Designing an antibody Fv against metallothionein

Our target is a metallothionein, a member of a family of small proteins that bind metal ions through cysteines. The site we are looking at combines a short helix with neighbouring strands and loops.

The target sequence, which may be one domain of the protein, is: MATCDTCGNDYDKTFTINKAGETGTFDSFECAVHAMAPVCAHCGCRILGHGVEGGGEIYCCAHCARHSGQEGVADRA

Our starting binder is this antibody Fv: VH: QVQLVQSGAEVKKPGASVKVSCKAFGYKGKALDIHWVRQAPGQGLEWVGWINMLTGQTRYAQKFQGRVTMTRDTSISTAYMELSRLRSDDTAVYYCARDWFFKGYSLDSWGQGTMVTVSS VL: DIQMTQSPSSVSASVGDRVTIACQASQYISNYLNWYQQRPGKAPQLLIYAADNLESGVPSRFSGSGSGTDFTLTINSLQPEDFATYYCQQGLNLLLTFGGGTKLEIK

The predicted pose of the binder on its target:
């Protein structure tokens, strides 16, 4: 039994994610996405795919990065 | 049933800074999303920003960029909002609120509010 | 930024009346529209989330509808405790924005 870090539910089939030195325990991928998915610096959506990085920020797509004035963005994942 | 308890009212002079705290109770998880919303006397609600309590990621409304800093201390389940270079038009009640993941960005629990008064 | 236009800015009504409040988003927000009730001197309280879902403990006389850009809050058979200010809020993305509010007053 472990407690989901997002919803607080006790569950016997939880899983853990270690991402960039941060650890979370979750009862569903939806909860994990809420807690640990990066947020686009322009539109504010949670990013499930690779995203693009520029200027020390992450964006959901090249369009959002360009709208924020970023050029030369990279898919680092 | 999360409960958010905020620090007490503040009176500040123009040019000063204020730091408001928001402590969460009754929440078992570590991944709490905290929003800050303010309301000037007789006015509507204005979103100030957001912090992810687990990762520390923040986003601020453009109006507050450069003047607001949001931080957290996960060991005591507390979020902080600091607003610098205060002006008289920063006089408002400042609320913290939790978004509940399963309801989108809906703010389903609110602190009691912290009155910040900026006057000479 | 997504701008939220709320109308009317105020409504005078009597106990038992039906009241409708409108909210319009400046761009498509699907059903990511929330409604809040704020009584004088109190924090806002979530009333409806995702356009038409009642928050736990909210009376069934409240209902929400709409999708896309146009949304409505309806209060059937107004009660004395319903005289408050109502706000809509888009929750599509993280840069949250609120409508200007609708003050519901006793006639």
């Amino acid at each position: 039994m472990a407690t989901c870090d997002t919803c607080g539910n006790d569950y016997d089939k939880t899983f853990t994610i270690n991402k960039a030195g941060e650890t979370g325990t979750f009862d569903s991928f939806e909860c994990a996405v809420h807690a640990m998915a990066p947020v686009c610096a322009h539109c504010g959506c949670r990013i499930l795919g690779h995203g693009v990085e520029g200027g020390g920020e992450i964006y959901c797509c090249a369009h959002c990065a360009r709208h924020s004035g970023q050029e030369g963005v990279a898919d680092r994942a | 049933q999360v409960q958010l308890v905020q620090s007490g009212a503040e009176v500040k002079k123009p040019g000063a800074s204020v730091k408001v705290s928001c402590k969460a109770f009754g929440y078992k998880g570590k991944a709490l999303d905290i929003h800050w919303v303010r309301q000037a006397p007789g006015q509507g609600l204005e979103w100030v920003g957001w912090i992810n309590m687990l990762t520390g990621q923040t986003r601020y409304a453009q109006k507050f960029q450069g003047r607001v800093t949001m931080t957290r201390d996960t060991s005591i389940s507390t979020a902080y909002m600091e607003l610098s270079r205060l002006r008289s038009d920063d006089t408002a009640v400042y609320y913290c609120a939790r978004d509940w993941f399963f309801k989108g960005y809906s703010l389903d629990s609110w602190g009691q509010g912290t009155m910040v008064t900026v006057s000479s | 930024d997504i701008q939220m236009t709320q109308s009317p800015s105020s409504v005078s009504a009597s106990v038992g009346d039906r009241v409708t409040i409108a909210c319009q988003a400046s761009q498509y927000i699907s059903n990511y529209l929330n409604w809040y009730q704020q009584r004088p001197g109190k924090a806002p309280q979530l009333l409806i989330y995702a356009a038409d879902n009642l928050e736990s403990g909210v009376p069934s006389r409240f209902s929400g509808s709409g999708s896309g850009t146009d949304f409505t809050l309806t209060i059937n058979s107004l009660q004395p405790e319903d005289f408050a200010t109502y706000y809509c809020q888009q929750g599509l993305n993280l840069l949250l924005t609120f409508g200007g509010g609708t003050k519901l007053e006793i006639k």

HC and LC mark the binder's heavy and light chains, and numbering runs sequentially along each chain rather than following an antibody scheme. On the target, the helix includes E30 through M36, and the loops include D5 through C7 and A37 through G44. Every structure and every verdict on binding here comes from computation, not experiment. Each design is made from the best design so far and compared with it. At first that is the starting Fv, which cannot be placed on the target with confidence.

Design 1. We begin with HC G29L/L54Y/F101R, one edit in each heavy-chain CDR, and this variant is predicted to lose affinity. A flexible glycine in CDR-H1 gains a side chain, a leucine in CDR-H2 becomes aromatic, and a ring in CDR-H3 gives way to a positive charge. Neither version has a reliable pose, so we have no contacts to explain the loss. We keep the starting Fv.

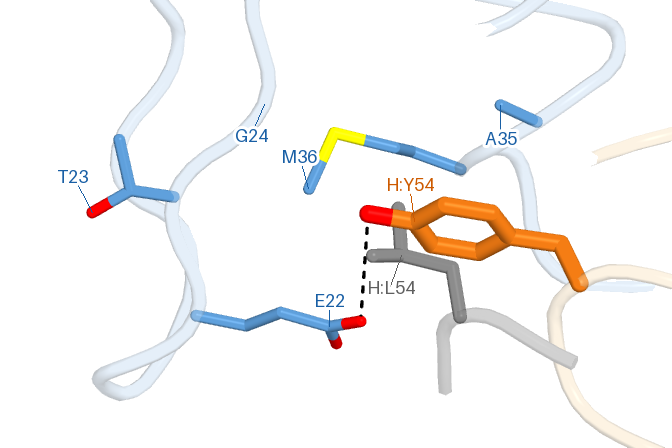
HC L54Y is shown with the old side chain in gray, the new one in orange, and target residues E22, T23, G24, A35 and M36 in blue. These views use one predicted model apiece and draw its polar contacts as dashes; only those that persist from model to model count as bonds in the text.

Design 2. The thing to know about HC Q57F/F101L/Y105A is that it leaves the predicted interaction about where it was. CDR-H2 trades an amide for an aromatic ring, while CDR-H3 gives up two rings for smaller side chains. With the placement still uncertain, we cannot tell whether these edits are each neutral or cancel out. None is carried forward.

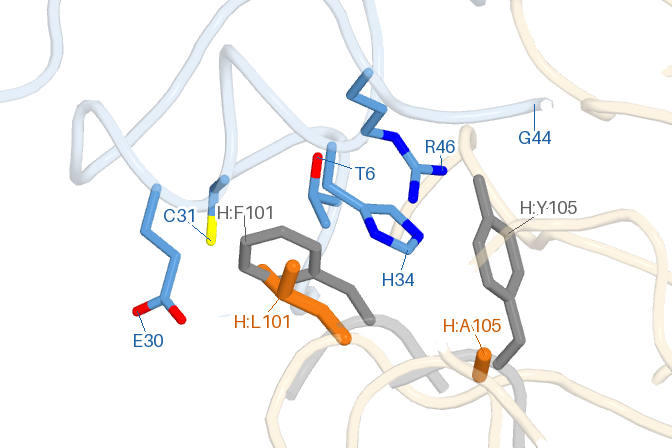
HC F101L and Y105A appear with target residues T6, E30, C31, H34, G44 and R46.

Design 3. With HC Y27L/L54N/F101S, we get a weaker predicted hit than the best design so far. CDR-H1 loses a ring, and hydrophobic residues in CDR-H2 and CDR-H3 turn polar. Having less nonpolar surface to bury could matter, but there is no trustworthy pose to check that against.

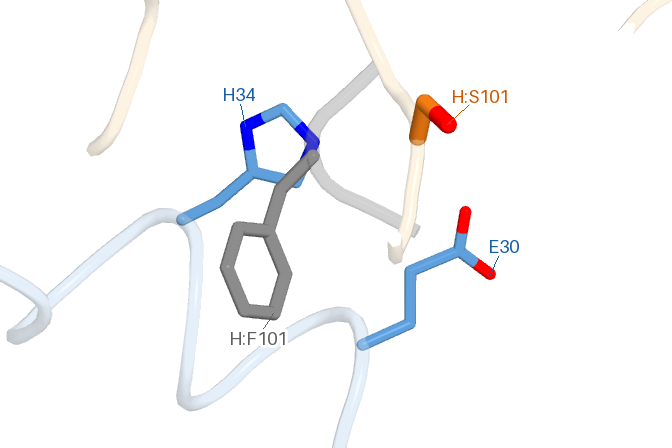
HC F101S is shown with target E30 and H34, the old binder laid onto the new pose.

Design 4. Given HC F101S/Y105R, we would expect essentially unaltered binding. Two aromatic residues in CDR-H3 become a small polar residue and a long, charged one, and the binder still finds no clear position. Notice that the same serine was part of the previous, weaker design, so the accompanying edits matter. We stay with the starting Fv.

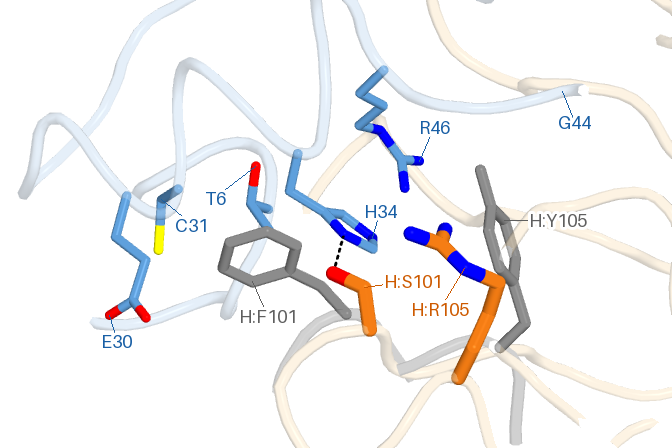
HC F101S and Y105R are drawn with target T6, E30, C31, H34, G44 and R46.

Design 5. There is reason to expect that HC K30N/N52M/Q57I makes binding weaker. It removes a positive charge from CDR-H1 and replaces two hydrogen-bonding amides in CDR-H2 with hydrophobic side chains. The modelled complexes are too uncertain to tell us which change costs anything, and we drop all three.

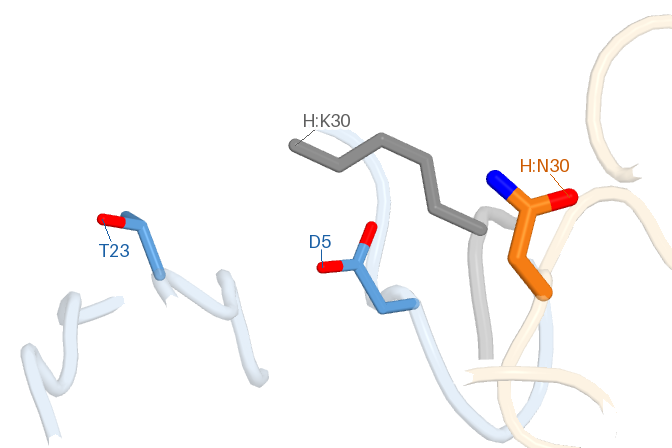
HC K30N is shown with target D5 and T23.

Design 6. The HC K28T/K30R/W100R variant loses predicted affinity. In CDR-H1, one lysine becomes threonine and another becomes arginine, while in CDR-H3 a broad indole ring gives way to a charged side chain. Again we lack dependable contacts to account for the result.

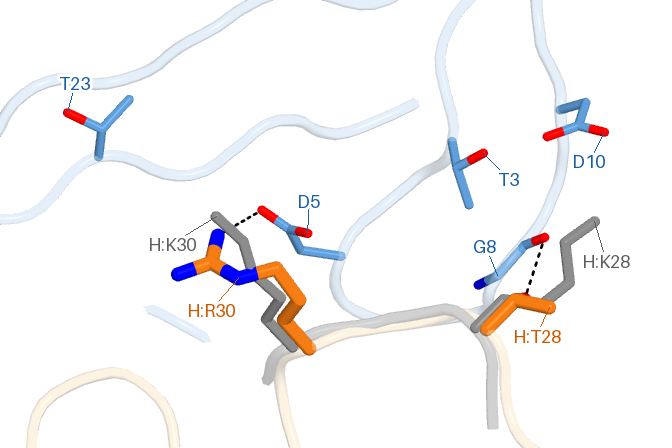
HC K28T and K30R appear with target T3, D5, G8, D10 and T23.

Design 7. What HC A31T/F101L does is weaken the predicted interaction. A methyl side chain in CDR-H1 becomes branched and polar, and the CDR-H3 phenylalanine becomes aliphatic. That leucine also appeared in design 2 with no net loss, which casts some suspicion on the threonine. But the other edits differ, and no firm pose settles the question.

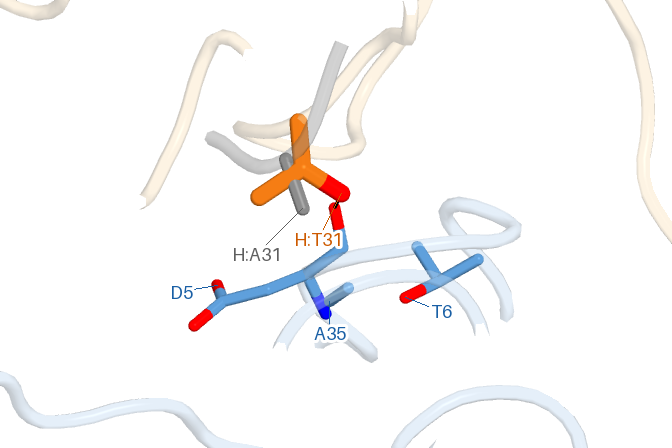
HC A31T is drawn with target D5, T6 and A35.

Design 8. Take HC G29I/L54A with LC L94V, and we have a weaker predicted hit than the best design so far. Isoleucine restricts a backbone position in CDR-H1, while leucines in CDR-H2 and CDR-L3 are shortened. The binding geometry remains unresolved, and so does the cause. The starting Fv stays.

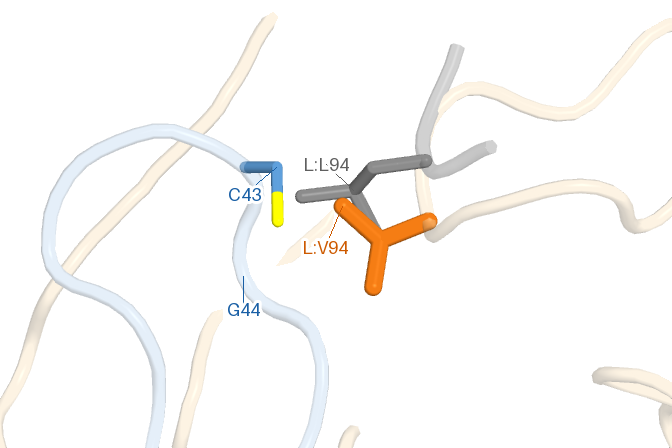
LC L94V is shown with target C43 and G44, the old binder superimposed on the new pose.

Design 9. Given HC K30R/F101P, we would expect improved binding, and this becomes the best design so far. We also go from an uncertain placement to a pose we can read. HC R30 in CDR-H1 lies against target D5, forming a salt bridge and a backbone-to-backbone hydrogen bond with it. HC P101 in CDR-H3 rests against target T6 and H34.

Arginine complements the acidic aspartate, and proline offers a compact nonpolar ring that may also hold the loop in a useful shape. Since the arginine was present in the weaker design 6, it is tempting to credit the proline, but neither edit is tested alone. We carry both forward.

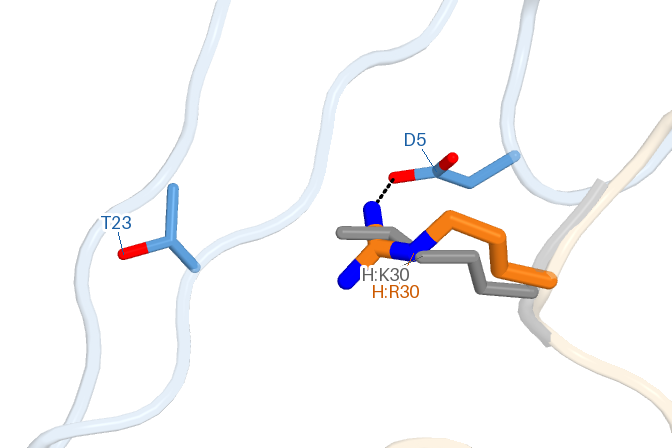
HC K30R appears with target D5 and T23.

Design 10. There is reason to expect that HC L54F/W100Y makes binding neither stronger nor weaker. In CDR-H2, HC L54 touches target M36, and the larger phenylalanine also reaches target D5, G24 and A35. In CDR-H3, however, HC W100 packs against target C7, whereas the tyrosine only grazes target H34. Contacts shift elsewhere too: HC Y105 gains a hydrogen bond to the backbone of target G44, while HC R59 loses its packing against target V39. The gains and losses plausibly balance, and we keep design 9.

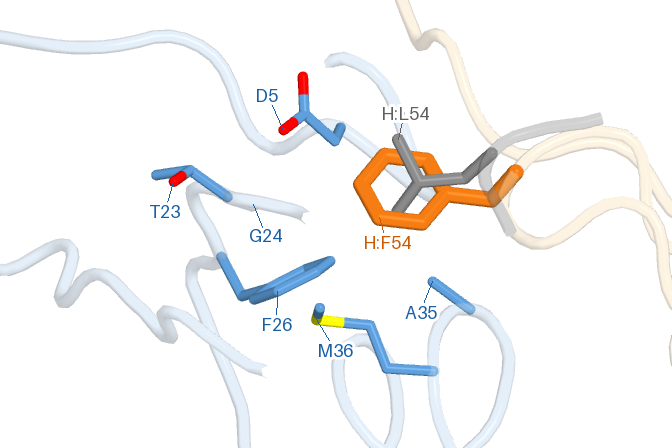
HC L54F is drawn with target D5, T23, G24, F26, A35 and M36.

Design 11. The HC R30K/W100F/P101F variant is predicted to lose affinity. It undoes both edits of design 9 and shrinks the tryptophan next to the proline. The three old residues met target D5, T6, C7 and H34, and now the binder has no reliable placement. That fits the idea that proline organizes CDR-H3, without isolating it. Design 9 stands.

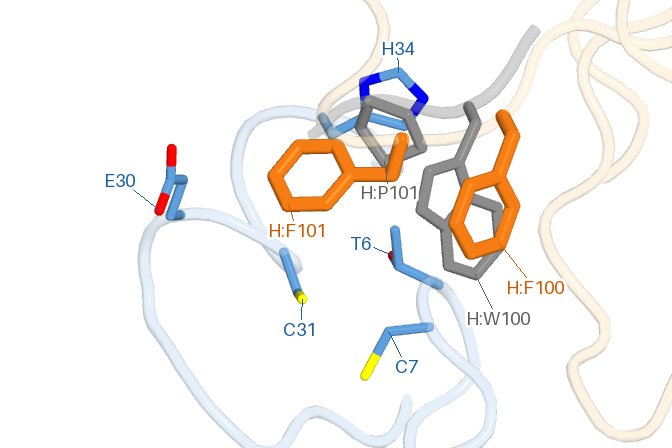
HC P101F and W100F appear with target T6, C7, E30, C31 and H34.

Design 12. The thing to know about HC N52W/W100Q is that it weakens the modelled interaction. HC N52 in CDR-H2 had hydrogen-bonded to the backbone of target A35, and HC W100 had leaned on target C7. After the edits, the pose is uncertain. Tryptophan may be too bulky for a spot suited to a small amide, or glutamine may be a poor substitute for a ring. We keep neither.

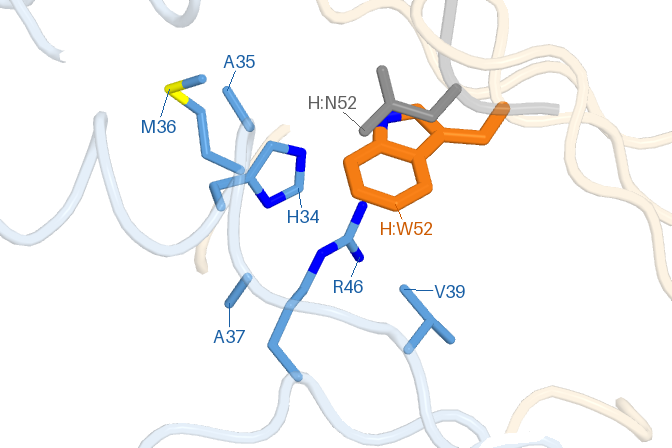
HC N52W is shown with target H34, A35, M36, A37, V39 and R46.

Design 13. With HC R30K and LC N93S/L96F, we get a stronger predicted hit than the best design so far. Back as lysine, HC residue 30 keeps its packing and backbone hydrogen bond with target D5 but loses the salt bridge, so that bridge appears dispensable. In CDR-L3, LC N93 only brushed target C43 and G44, and the shorter serine makes a hydrogen bond to the C43 backbone. LC residue 96 has no consistent target contact before or after.

Around target H34, HC F102 gains packing and HC Y105 gains a hydrogen bond, while HC D33 loses both kinds of contact. The serine's bond and this rearrangement could each help, though we cannot separate them. All three edits go forward.

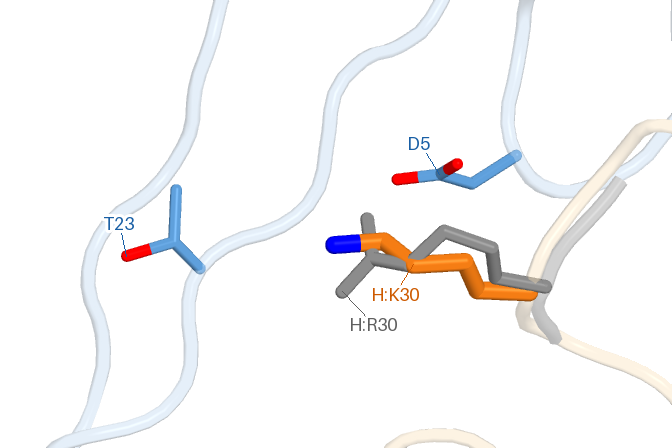
HC R30K is drawn with target D5 and T23.

Design 14. Given HC S106Y with LC L95P, we would expect greatly diminished binding. LC L95 in CDR-L3 had packed against target C43 and G44, while HC S106 in CDR-H3 had no lasting contact. The new design cannot be placed confidently. Proline may distort the light-chain loop as well as remove the leucine's packing, and a bulky tyrosine may crowd CDR-H3. We stay with design 13.

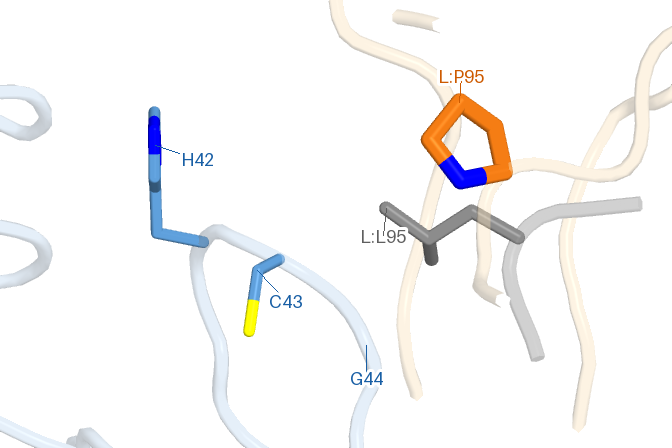
LC L95P appears with target H42, C43 and G44.

Design 15. There is reason to expect that HC K28L/Q57L/Y105F makes binding far weaker. Look at what the old side chains do. HC K28 in CDR-H1 touches target T3, hydrogen-bonds to the backbone of target G8 and forms a salt bridge with target D10. HC Q57 in CDR-H2 packs against target V39 and bonds to its backbone, and HC Y105 in CDR-H3 both packs against and hydrogen-bonds to target H34.

Each replacement keeps nonpolar bulk but removes a polar group, and no clear pose survives. The lost polar bonds are a likely cause, though we cannot say which matters most. Design 13 remains our base.

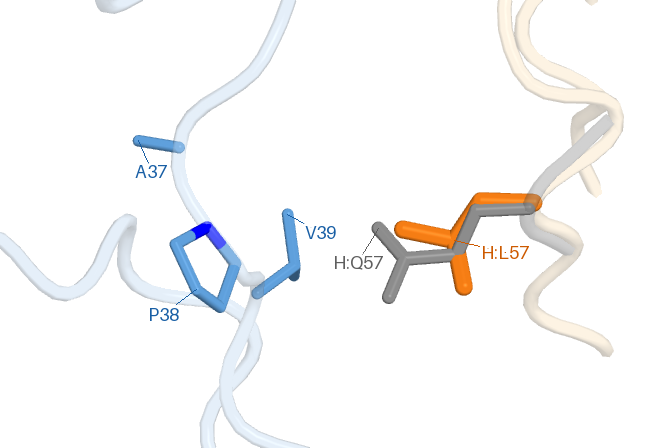
HC Q57L is shown with target A37, P38 and V39.

Design 16. The HC D33T/W100Y/S106G variant gains a great deal of predicted affinity, and we keep all three edits. The direct contacts do not explain this. HC D33 in CDR-H1 had a salt bridge with target R46, and threonine makes no regular contact. HC W100 packed against target T6 and C7, which tyrosine only skims. HC residue 106 has no steady partner on the target either way.

Elsewhere, HC K28 gains packing against target G8, HC K30 bonds to the backbone of target T23, and HC T55 meets target M36. Meanwhile HC Y27 loses its bonds to the backbone of target D5 and T6, and HC Q57 stops packing against target V39. Perhaps three smaller residues let the loops settle more comfortably, but that is an inference about the edits as a group.

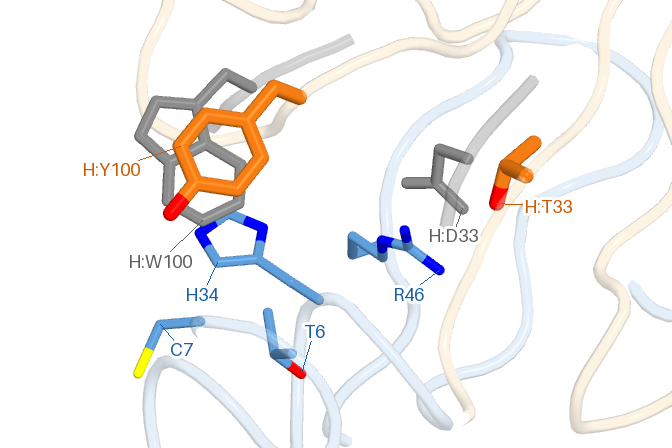
HC W100Y and D33T are drawn with target T6, C7, H34 and R46.

Design 16 is our best overall, carrying HC D33T/W100Y/F101P/S106G and LC N93S/L96F relative to the start. It is predicted to bind far better than the starting Fv, with moderate confidence in its modelled interface.

Its sequence is: VH: QVQLVQSGAEVKKPGASVKVSCKAFGYKGKALTIHWVRQAPGQGLEWVGWINMLTGQTRYAQKFQGRVTMTRDTSISTAYMELSRLRSDDTAVYYCARDYPFKGYGLDSWGQGTMVTVSS VL: DIQMTQSPSSVSASVGDRVTIACQASQYISNYLNWYQQRPGKAPQLLIYAADNLESGVPSRFSGSGSGTDFTLTINSLQPEDFATYYCQQGLSLLFTFGGGTKLEIK

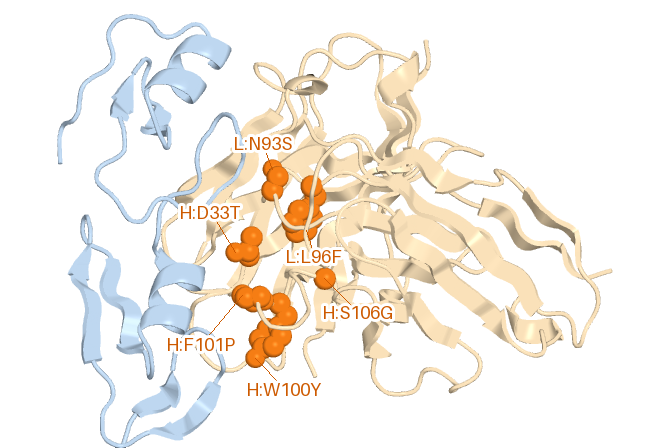
The whole final complex is shown with the target in pale blue, the binder in pale orange, and side chains that differ from the start as orange spheres.

So what does this target want? The predictions favor hydrogen bonds to its exposed backbone, supported by nonpolar packing. In CDR-H1, HC K30 and A31 pair backbone to backbone with target D5, and HC K28 bonds to target G8. In CDR-H2, polar HC N52, Q57 and R59 bond to the backbone at target A35 or V39, while HC W50 covers V39 and HC L54 and T55 cover M36. HC R59 and the framework residue HC R72 supply positive charges for target E57 and E22, respectively.

Around target H34, the predictions favor proline at HC 101, an aromatic ring at HC 102 and a hydrogen-bonding tyrosine at HC 105. Along target C43 and G44, they favor a small polar residue at LC 93, followed by leucines at LC 94 and 95. They also favor threonine, tyrosine and glycine together at HC 33, 100 and 106, even at the cost of a salt bridge.

What they disfavor comes from combined edits, so take it in that form: avoid stripping the polar groups from HC 28, 57 and 105 together, pairing a bulky HC 106 with proline at LC 95, or enlarging HC 52 while removing the ring at HC 100.